# Minibinder variants against the methyltransferase RsmD

The target was 16S rRNA (guanine(966)-N(2))-methyltransferase RsmD from an Omnitrophica bacterium.

Target sequence: MTPDKKYLKMRIIAGEYRGRRIKQPASGETRPTKDRVREAVFNMIAGQVPGAYVLDLFSGSGAYALEALSRGAEKAVMIENDRLCVDAIKENVKVLGAGGRSEVIEADVFGSVEGLNAKKEQFDLIFADPPYKKDMVKKALIIVNHYDILKHIGFFILEHHVDEDIPGIEGNVSLYKQKTYGKTAISVFKKND

Starting minibinder: RRRKTPEEREEAIREFLREIRKAPRQFREIVRPQVERYRRIQRNGGTDSYGDSYDAEDLVDDLEMAAYGQSRSVRNAIARLRRALQ

The predicted pose of the binder on its target:
Amino acid sequence: MTPDKKYLKMRIIAGEYRGRRIKQPASGETRPTKDRVREAVFNMIAGQVPGAYVLDLFSGSGAYALEALSRGAEKAVMIENDRLCVDAIKENVKVLGAGGRSEVIEADVFGSVEGLNAKKEQFDLIFADPPYKKDMVKKALIIVNHYDILKHIGFFILEHHVDEDIPGIEGNVSLYKQKTYGKTAISVFKKND
Amino acid sequence: RRRKTPEEREEAIREFLREIRKAPRQFREIVRPQVERYRRIQRNGGTDSYGDSYDAEDLVDDLEMAAYGQSRSVRNAIARLRRALQ
Repeated sequence: MTPDKKYLKMRIIAGEYRGRRIKQPASGETRPTKDRVREAVFNMIAGQVPGAYVLDLFSGSGAYALEALSRGAEKAVMIENDRLCVDAIKENVKVLGAGGRSEVIEADVFGSVEGLNAKKEQFDLIFADPPYKKDMVKKALIIVNHYDILKHIGFFILEHHVDEDIPGIEGNVSLYKQKTYGKTAISVFKKND
Repeated sequence: RRRKTPEEREEAIREFLREIRKAPRQFREIVRPQVERYRRIQRNGGTDSYGDSYDAEDLVDDLEMAAYGQSRSVRNAIARLRRALQ
């Protein structure tokens, strides 16, 4: 008897893969909360998704990246260090037939961002949903702000708890908009000129 | 402390849609679903399927973000819409 609850099902909300189910590793947040936040994010950034190069930090199931691909993003790089999450991302990519537009990296996020910057890679959209642990949200913001991996006219979208203090940051990015959905906040940063 | 009526808001949205007819097709195709979503939510009492409110200012905020990097004429049309809804 192996009623394995390691994975839950999520649904792609819109675009090419609309209504398709993808696996998600179990988490502390409920599925409706995650769907609500993801829909709100993609309503805000709808103008930036077509043709976008996407980076998804702490990718989990790949939900942000795969939604972006469904809505017309050109390519997505998904970084995750948890093997169960990586396995879920790879299966989701295969089931959706998104392999030609997807890169899955099983690695530490912070080292990966440093490596991308060293290669001079840049992205139109960067998502981060770091684990709810002390300083992880701030660390994610600091590395995106420190390195030059966000394209001009790009957005960095950071999902975090409403109680997190988010500095305005004046390095490579600055806070552009913030919205809350229950206990979850979305901070959107733009590339400084 | 006068708020715009639903009728006044809808007229402002119709004028905005007329103003962006000259905008690039890709942008107009982003705007149409957002306006239709807003209208659907308003018909349902202003609350989306998650129980969250979504009003005309929320629509304008989303349109403003969608227009980031667009021409000045598009951004100006959104600014006019925001003023008309205030």

Every structure and binding outcome described here was computed, and none was measured by experiment.

Variant 1. Swapping the binder's isoleucine 30 to glutamine and glutamate 64 to leucine was computed to be strongly unfavorable. In the parent sequence, Ile30 on helix 2 lay against target Ala46 and Gly47, and Glu64 on helix 3 formed a salt bridge with target Lys177. The variant could not be placed reliably on the target. A polar group on a nonpolar patch, the lost charge pair, or both could have been responsible.

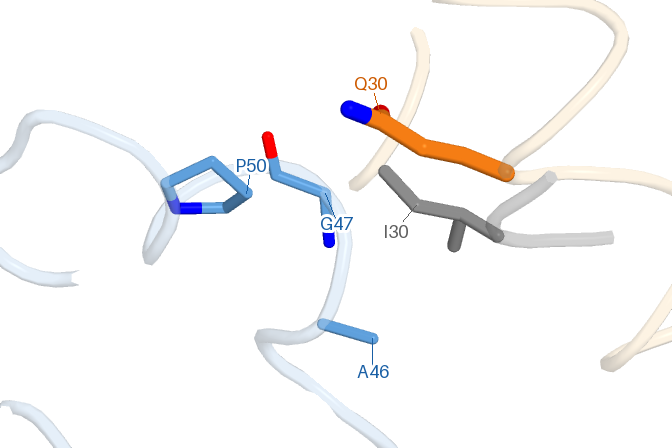
Isoleucine 30 to glutamine near target Ala46 and Gly47, with the old side chain gray, the new one orange and target residues blue. The close-ups each come from a single predicted structure, whose polar contacts are dashed; only those that persist from model to model count as bonds in the text.

Variant 2. Glutamine 34 to phenylalanine, with aspartate 62 to tryptophan, scored far below the parent sequence. Gln34 had hydrogen-bonded to the backbone of target Asn43, while Asp62 rested against target Asn43 and Met44. No dependable complex emerged. Phenylalanine cannot make that hydrogen bond, and either ring may have crowded this target helix.

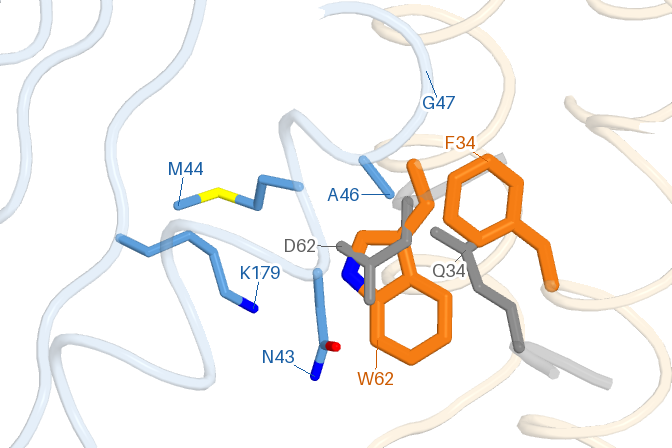
Glutamine 34 to phenylalanine and aspartate 62 to tryptophan, with target Asn43 and Met44.

Variant 3. The calculation heavily disfavored isoleucine 30 to tyrosine combined with arginine 37 to glycine. The binder's position became uncertain. Glycine removed the side chain that had paired with target Glu39 and may have loosened helix 2, while tyrosine was possibly too bulky for the surface at target Ala46 and Gly47.

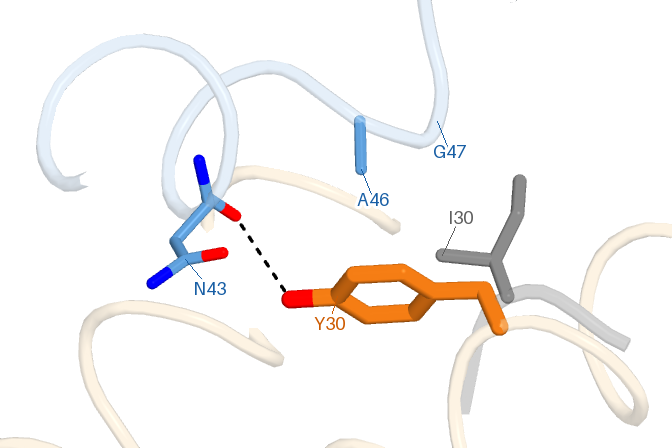
Isoleucine 30 to tyrosine, with target Asn43, Ala46 and Gly47.

Variant 4. Isoleucine 30 to methionine, aspartate 61 to glutamate and alanine 66 to threonine were together expected to hurt binding. Met30 touched target Gly47 but no longer Ala46, and Thr66 remained marginal to the interface. Glu61 kept the salt bridge to target Lys179 and added a backbone hydrogen bond to Lys177. Elsewhere, binder Arg37 lost its bridge to target Glu39, Asp62 its contact with target Asn43, and Tyr68 its backbone bond to target Gln48. These losses perhaps outweighed the gain.

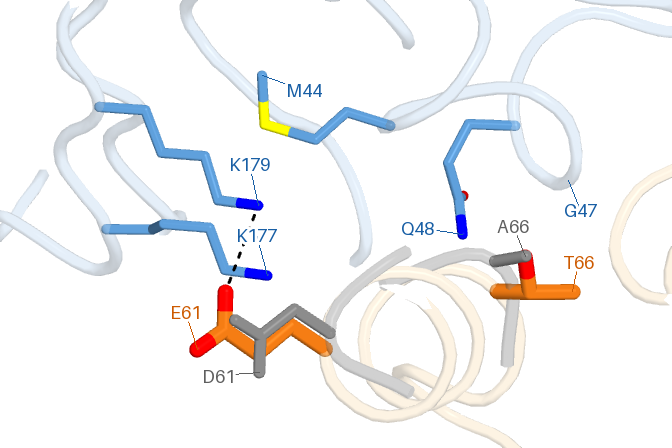
Aspartate 61 to glutamate and alanine 66 to threonine, with target Gly47, Gln48, Lys177 and Lys179.

Variant 5. Aspartate 62 to glutamate, methionine 65 to isoleucine and isoleucine 78 to valine scored above the parent sequence, and the variant replaced it. Like methionine, Ile65 sat against target Met44, Phe155, Tyr176 and Lys177, but it traded Val188 for Ile45 and gained a backbone hydrogen bond to target Gln48. A compact, branched side chain may have suited this largely hydrophobic patch, although no swap was tested alone. Glu62 kept target Met44 but left Asn43, and position 78 stayed off the interface. Binder Asp61 now leaned on target Lys177, and the gain came despite Arg37 losing its bridge to target Glu39.

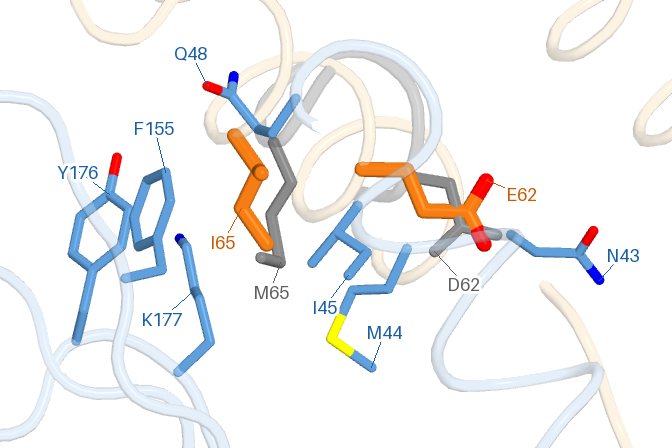
Aspartate 62 to glutamate and methionine 65 to isoleucine, with target Met44, Ile45, Gln48, Phe155 and Tyr176.

Variant 6. Tyrosine 54 to asparagine, aspartate 58 to asparagine and isoleucine 65 to valine scored about level with the parent sequence, which was retained. Asn58 replaced a salt bridge to target Lys179 with a hydrogen bond. Val65 held the same patch except for target Tyr176, which gained a backbone bond from binder Glu64. Position 54 made no lasting contact either way. A neutral polar residue at 58 and a smaller branched one at 65 thus seemed tolerable.

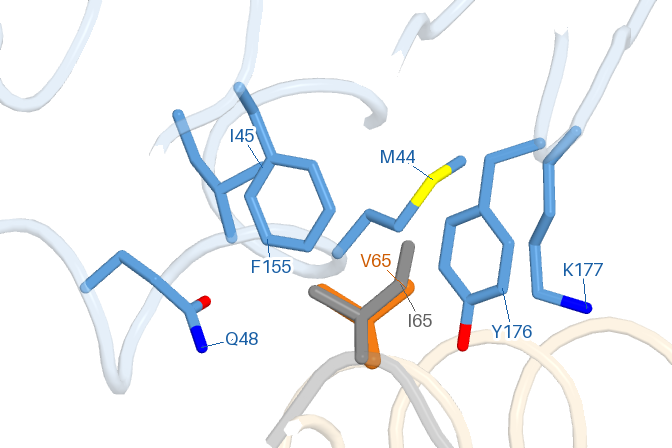
Isoleucine 65 to valine, with target Met44, Ile45, Phe155 and Tyr176.

Variant 7. Glutamine 26 to leucine, paired with isoleucine 65 to tyrosine, was computed to be very unfavorable. Tyr65 kept all of isoleucine's contacts and also reached target Val188, while position 26 stayed clear of the target. The contacts did not explain the drop, though the larger, more polar ring may have fitted poorly.

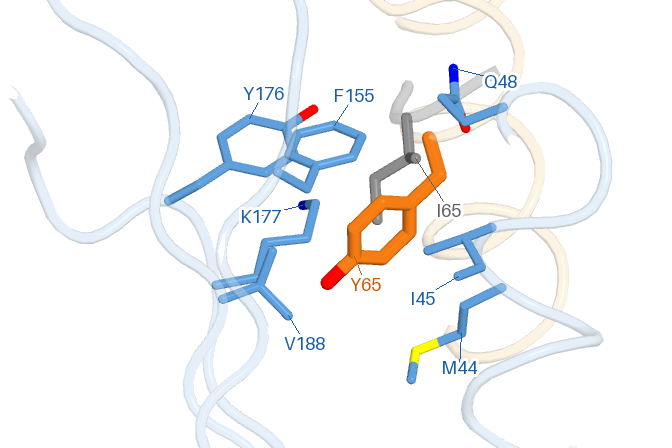
Isoleucine 65 to tyrosine, with target Met44, Phe155, Tyr176 and Val188.

Variant 8. With aspartate 61 to serine and alanine 66 to proline, the design fell far below the parent sequence. Ser61 only grazed target Lys177, where aspartate had formed a salt bridge. Pro66 brushed target Gln48 as alanine had, but neighboring Ile65 lost its backbone bond to that residue. Proline lacks a backbone NH and may have distorted helix 3. New hydrogen bonds from the binder to target Tyr176 and Lys191 did not compensate.

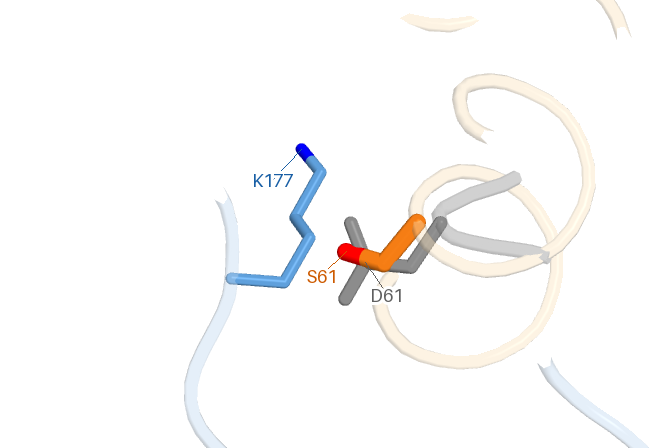
Aspartate 61 to serine, with target Lys177.

Variant 9. Tyrosine 50 to valine and arginine 82 to glutamate were strongly disfavored by the calculation. Tyr50, in a binder loop, had lain against target Arg36 and hydrogen-bonded to Glu39; valine kept only the Arg36 contact. On helix 4, Glu82 removed a positive charge near target Lys177 but formed no stable contact of its own. The missing hydrogen bond was a plausible cause, though not an isolated one.

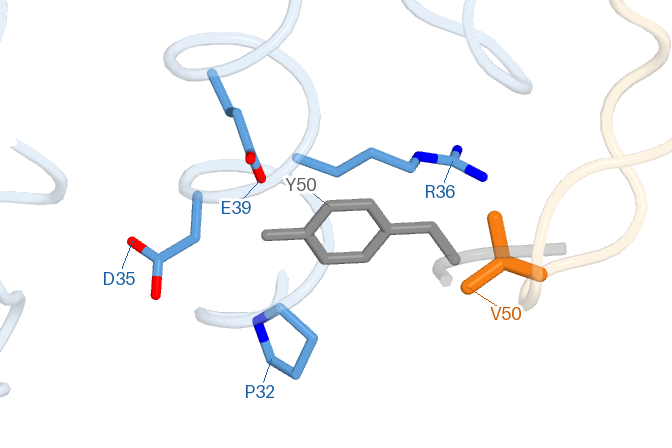
Tyrosine 50 to valine, with target Asp35, Arg36 and Glu39.

Variant 10. Tyrosine 50 to tryptophan, alongside aspartate 61 to serine, was computed to be roughly neutral and was not carried forward. Trp50 preserved the contacts with target Arg36 and Glu39 and added Asp35, suggesting that another aromatic hydrogen-bond donor could serve. Ser61 hydrogen-bonded to target Tyr176 and Lys177, and binder Asp58 took up a salt bridge to Lys177 as Glu64 lost its own. Serine's acceptability here cast more suspicion on the proline in variant 8.

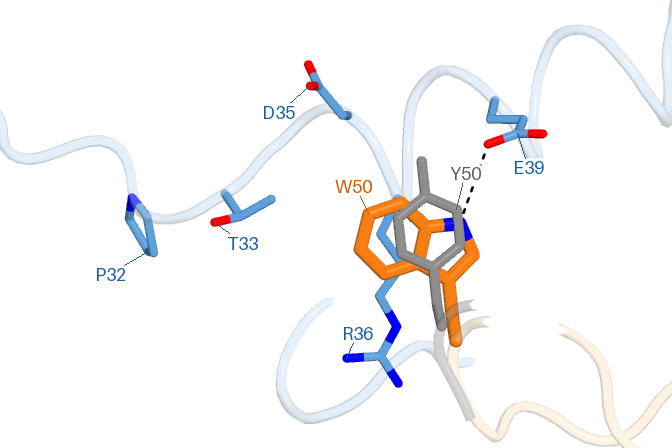
Tyrosine 50 to tryptophan, with target Asp35, Arg36 and Glu39.

Variant 11. Glutamine 34 to histidine plus tyrosine 50 to proline was expected to hurt badly. The modelling yielded no trustworthy arrangement of the two chains. Proline could not replace tyrosine's hydrogen bond to target Glu39, and histidine may have lacked the reach or geometry for the backbone of target Asn43.

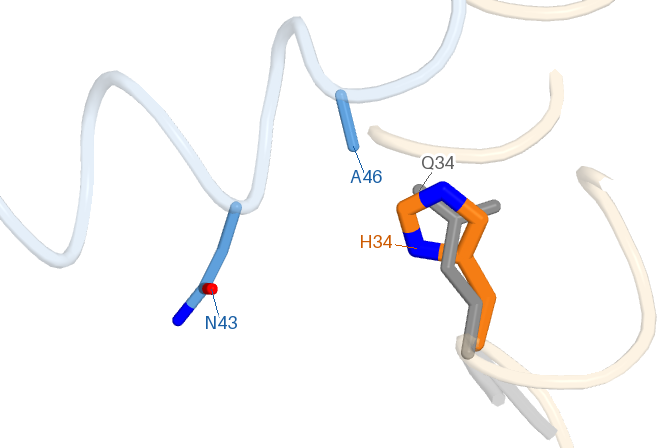
Glutamine 34 to histidine, with target Asn43 and Ala46.

Variant 12. Arginine 37 to leucine, aspartate 58 to tyrosine and glutamate 62 to lysine scored far lower, and the binding mode was left unresolved. The original residues had contacted target Asn43, Lys179 and Met44, respectively. Removing two acids and adding a lysine probably made helix 3 a poorer match for the target's lysine-bearing strand, and the ring at 58 added bulk.

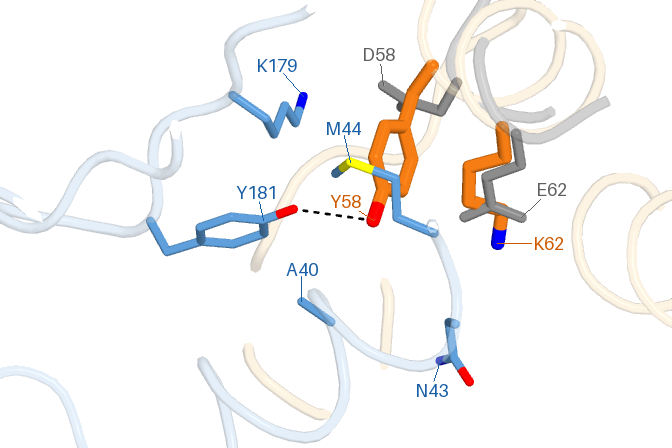
Aspartate 58 to tyrosine and glutamate 62 to lysine, with target Asn43, Met44 and Lys179.

Variant 13. The calculation strongly disfavored glutamate 64 to tyrosine together with isoleucine 65 to tryptophan. No reliable placement was found. Tyr64 could not form the salt bridge to target Lys177, and Trp65 may have overfilled the patch around target Met44 and Phe155, consistent with the tyrosine in variant 7.

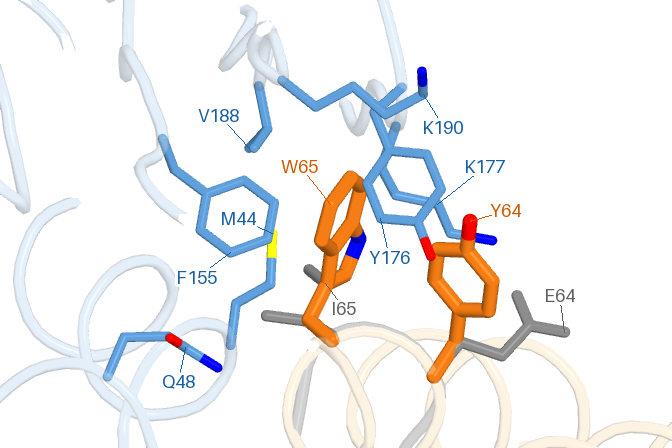
Glutamate 64 to tyrosine and isoleucine 65 to tryptophan, overlaid on the parent's pose, with target Met44, Phe155, Tyr176 and Lys177.

Variant 14. Isoleucine 30 to valine and tyrosine 54 to phenylalanine were computed to be favorable, giving a new parent sequence. Val30 kept the contact with target Gly47, where a small nonpolar side chain may have fitted more easily. Phe54 came just within reach of target Lys179, and the adjacent binder Ser53 gained a backbone hydrogen bond to that lysine. Better seating of this loop was a possible explanation, but neither swap could be credited alone.

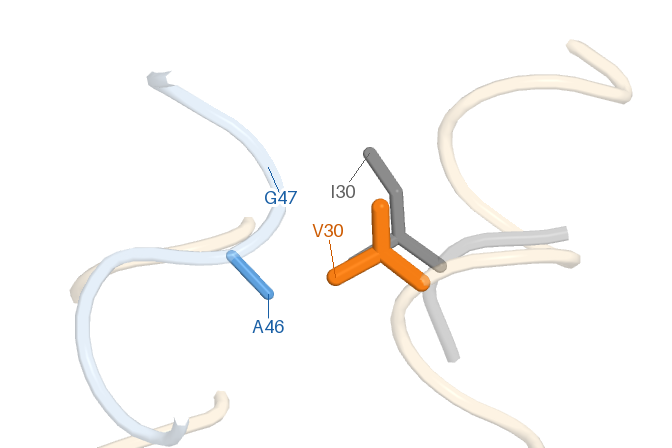
Isoleucine 30 to valine, with target Ala46 and Gly47.

Variant 15. Serine 53 to threonine, with glutamine 70 to arginine, was expected to help, and this variant became the parent sequence. Thr53 maintained the backbone bond to target Lys179. Arg70, also in a loop, lightly brushed target Gly47, whereas glutamine had made no persistent contact. Such small contact changes left the gain largely unexplained.

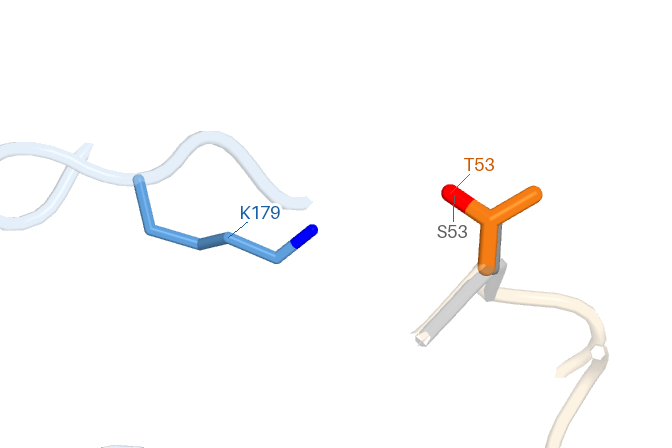
Serine 53 to threonine, with target Lys179.

Variant 16. Tyrosine 50 to asparagine and aspartate 52 to glutamate scored well below the parent sequence, a large drop that left the binder without a credible position. Both original residues had engaged target Arg36, Asp52 through a salt bridge. Asparagine was probably too short to reach target Glu39, and glutamate's extra length may have misplaced the charge.

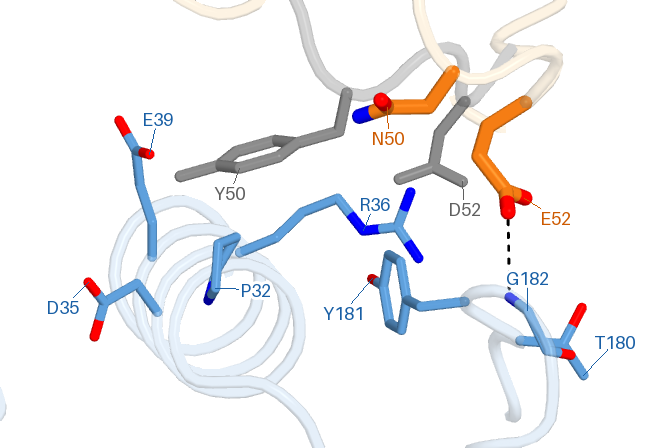
Tyrosine 50 to asparagine and aspartate 52 to glutamate, with target Asp35, Arg36 and Glu39.

The best design was variant 15, which accumulated the swaps of variants 5, 14 and 15. It scored far above the starting minibinder, and its interface was predicted with confidence.

Final sequence: RRRKTPEEREEAIREFLREIRKAPRQFREVVRPQVERYRRIQRNGGTDSYGDTFDAEDLVDELEIAAYGRSRSVRNAVARLRRALQ

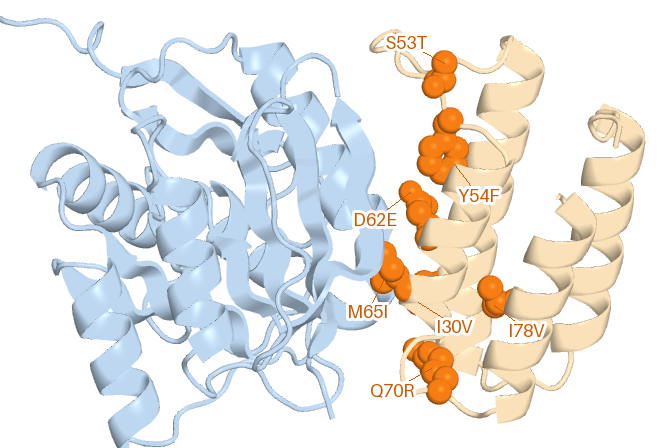
The final complex, with the target pale blue, the binder pale orange and side chains that differ from the start as orange spheres.

Overall, the predictions favored a medium-sized, branched hydrophobic residue at binder position 65, against target Met44, Ile45, Phe155 and Tyr176. Beside it, binder Tyr68 covered target Ile153, Phe155, Tyr176 and Lys190, though it was never varied. The calculation also preferred acids on helix 3, with Asp58 facing target Lys179 and Asp61 and Glu64 facing Lys177; neutral polar replacements at 58 or 61 could be tolerated. At target Arg36 and Glu39, it favored an aromatic hydrogen-bond donor at binder position 50 and aspartate at 52. The best-scoring design also kept Gln34 bonded to the backbone of target Asn43, a small nonpolar residue at 30 against target Ala46 and Gly47, and a backbone bond from residue 53 to target Lys179.

Since swaps always came in combination, the things to avoid remained inferences. The predictions went against aromatic rings at binder positions 30, 34, 58, 62, 64 and 65, small side chains at 50, lysine at 62, and glycine or proline introduced into the contacting helices.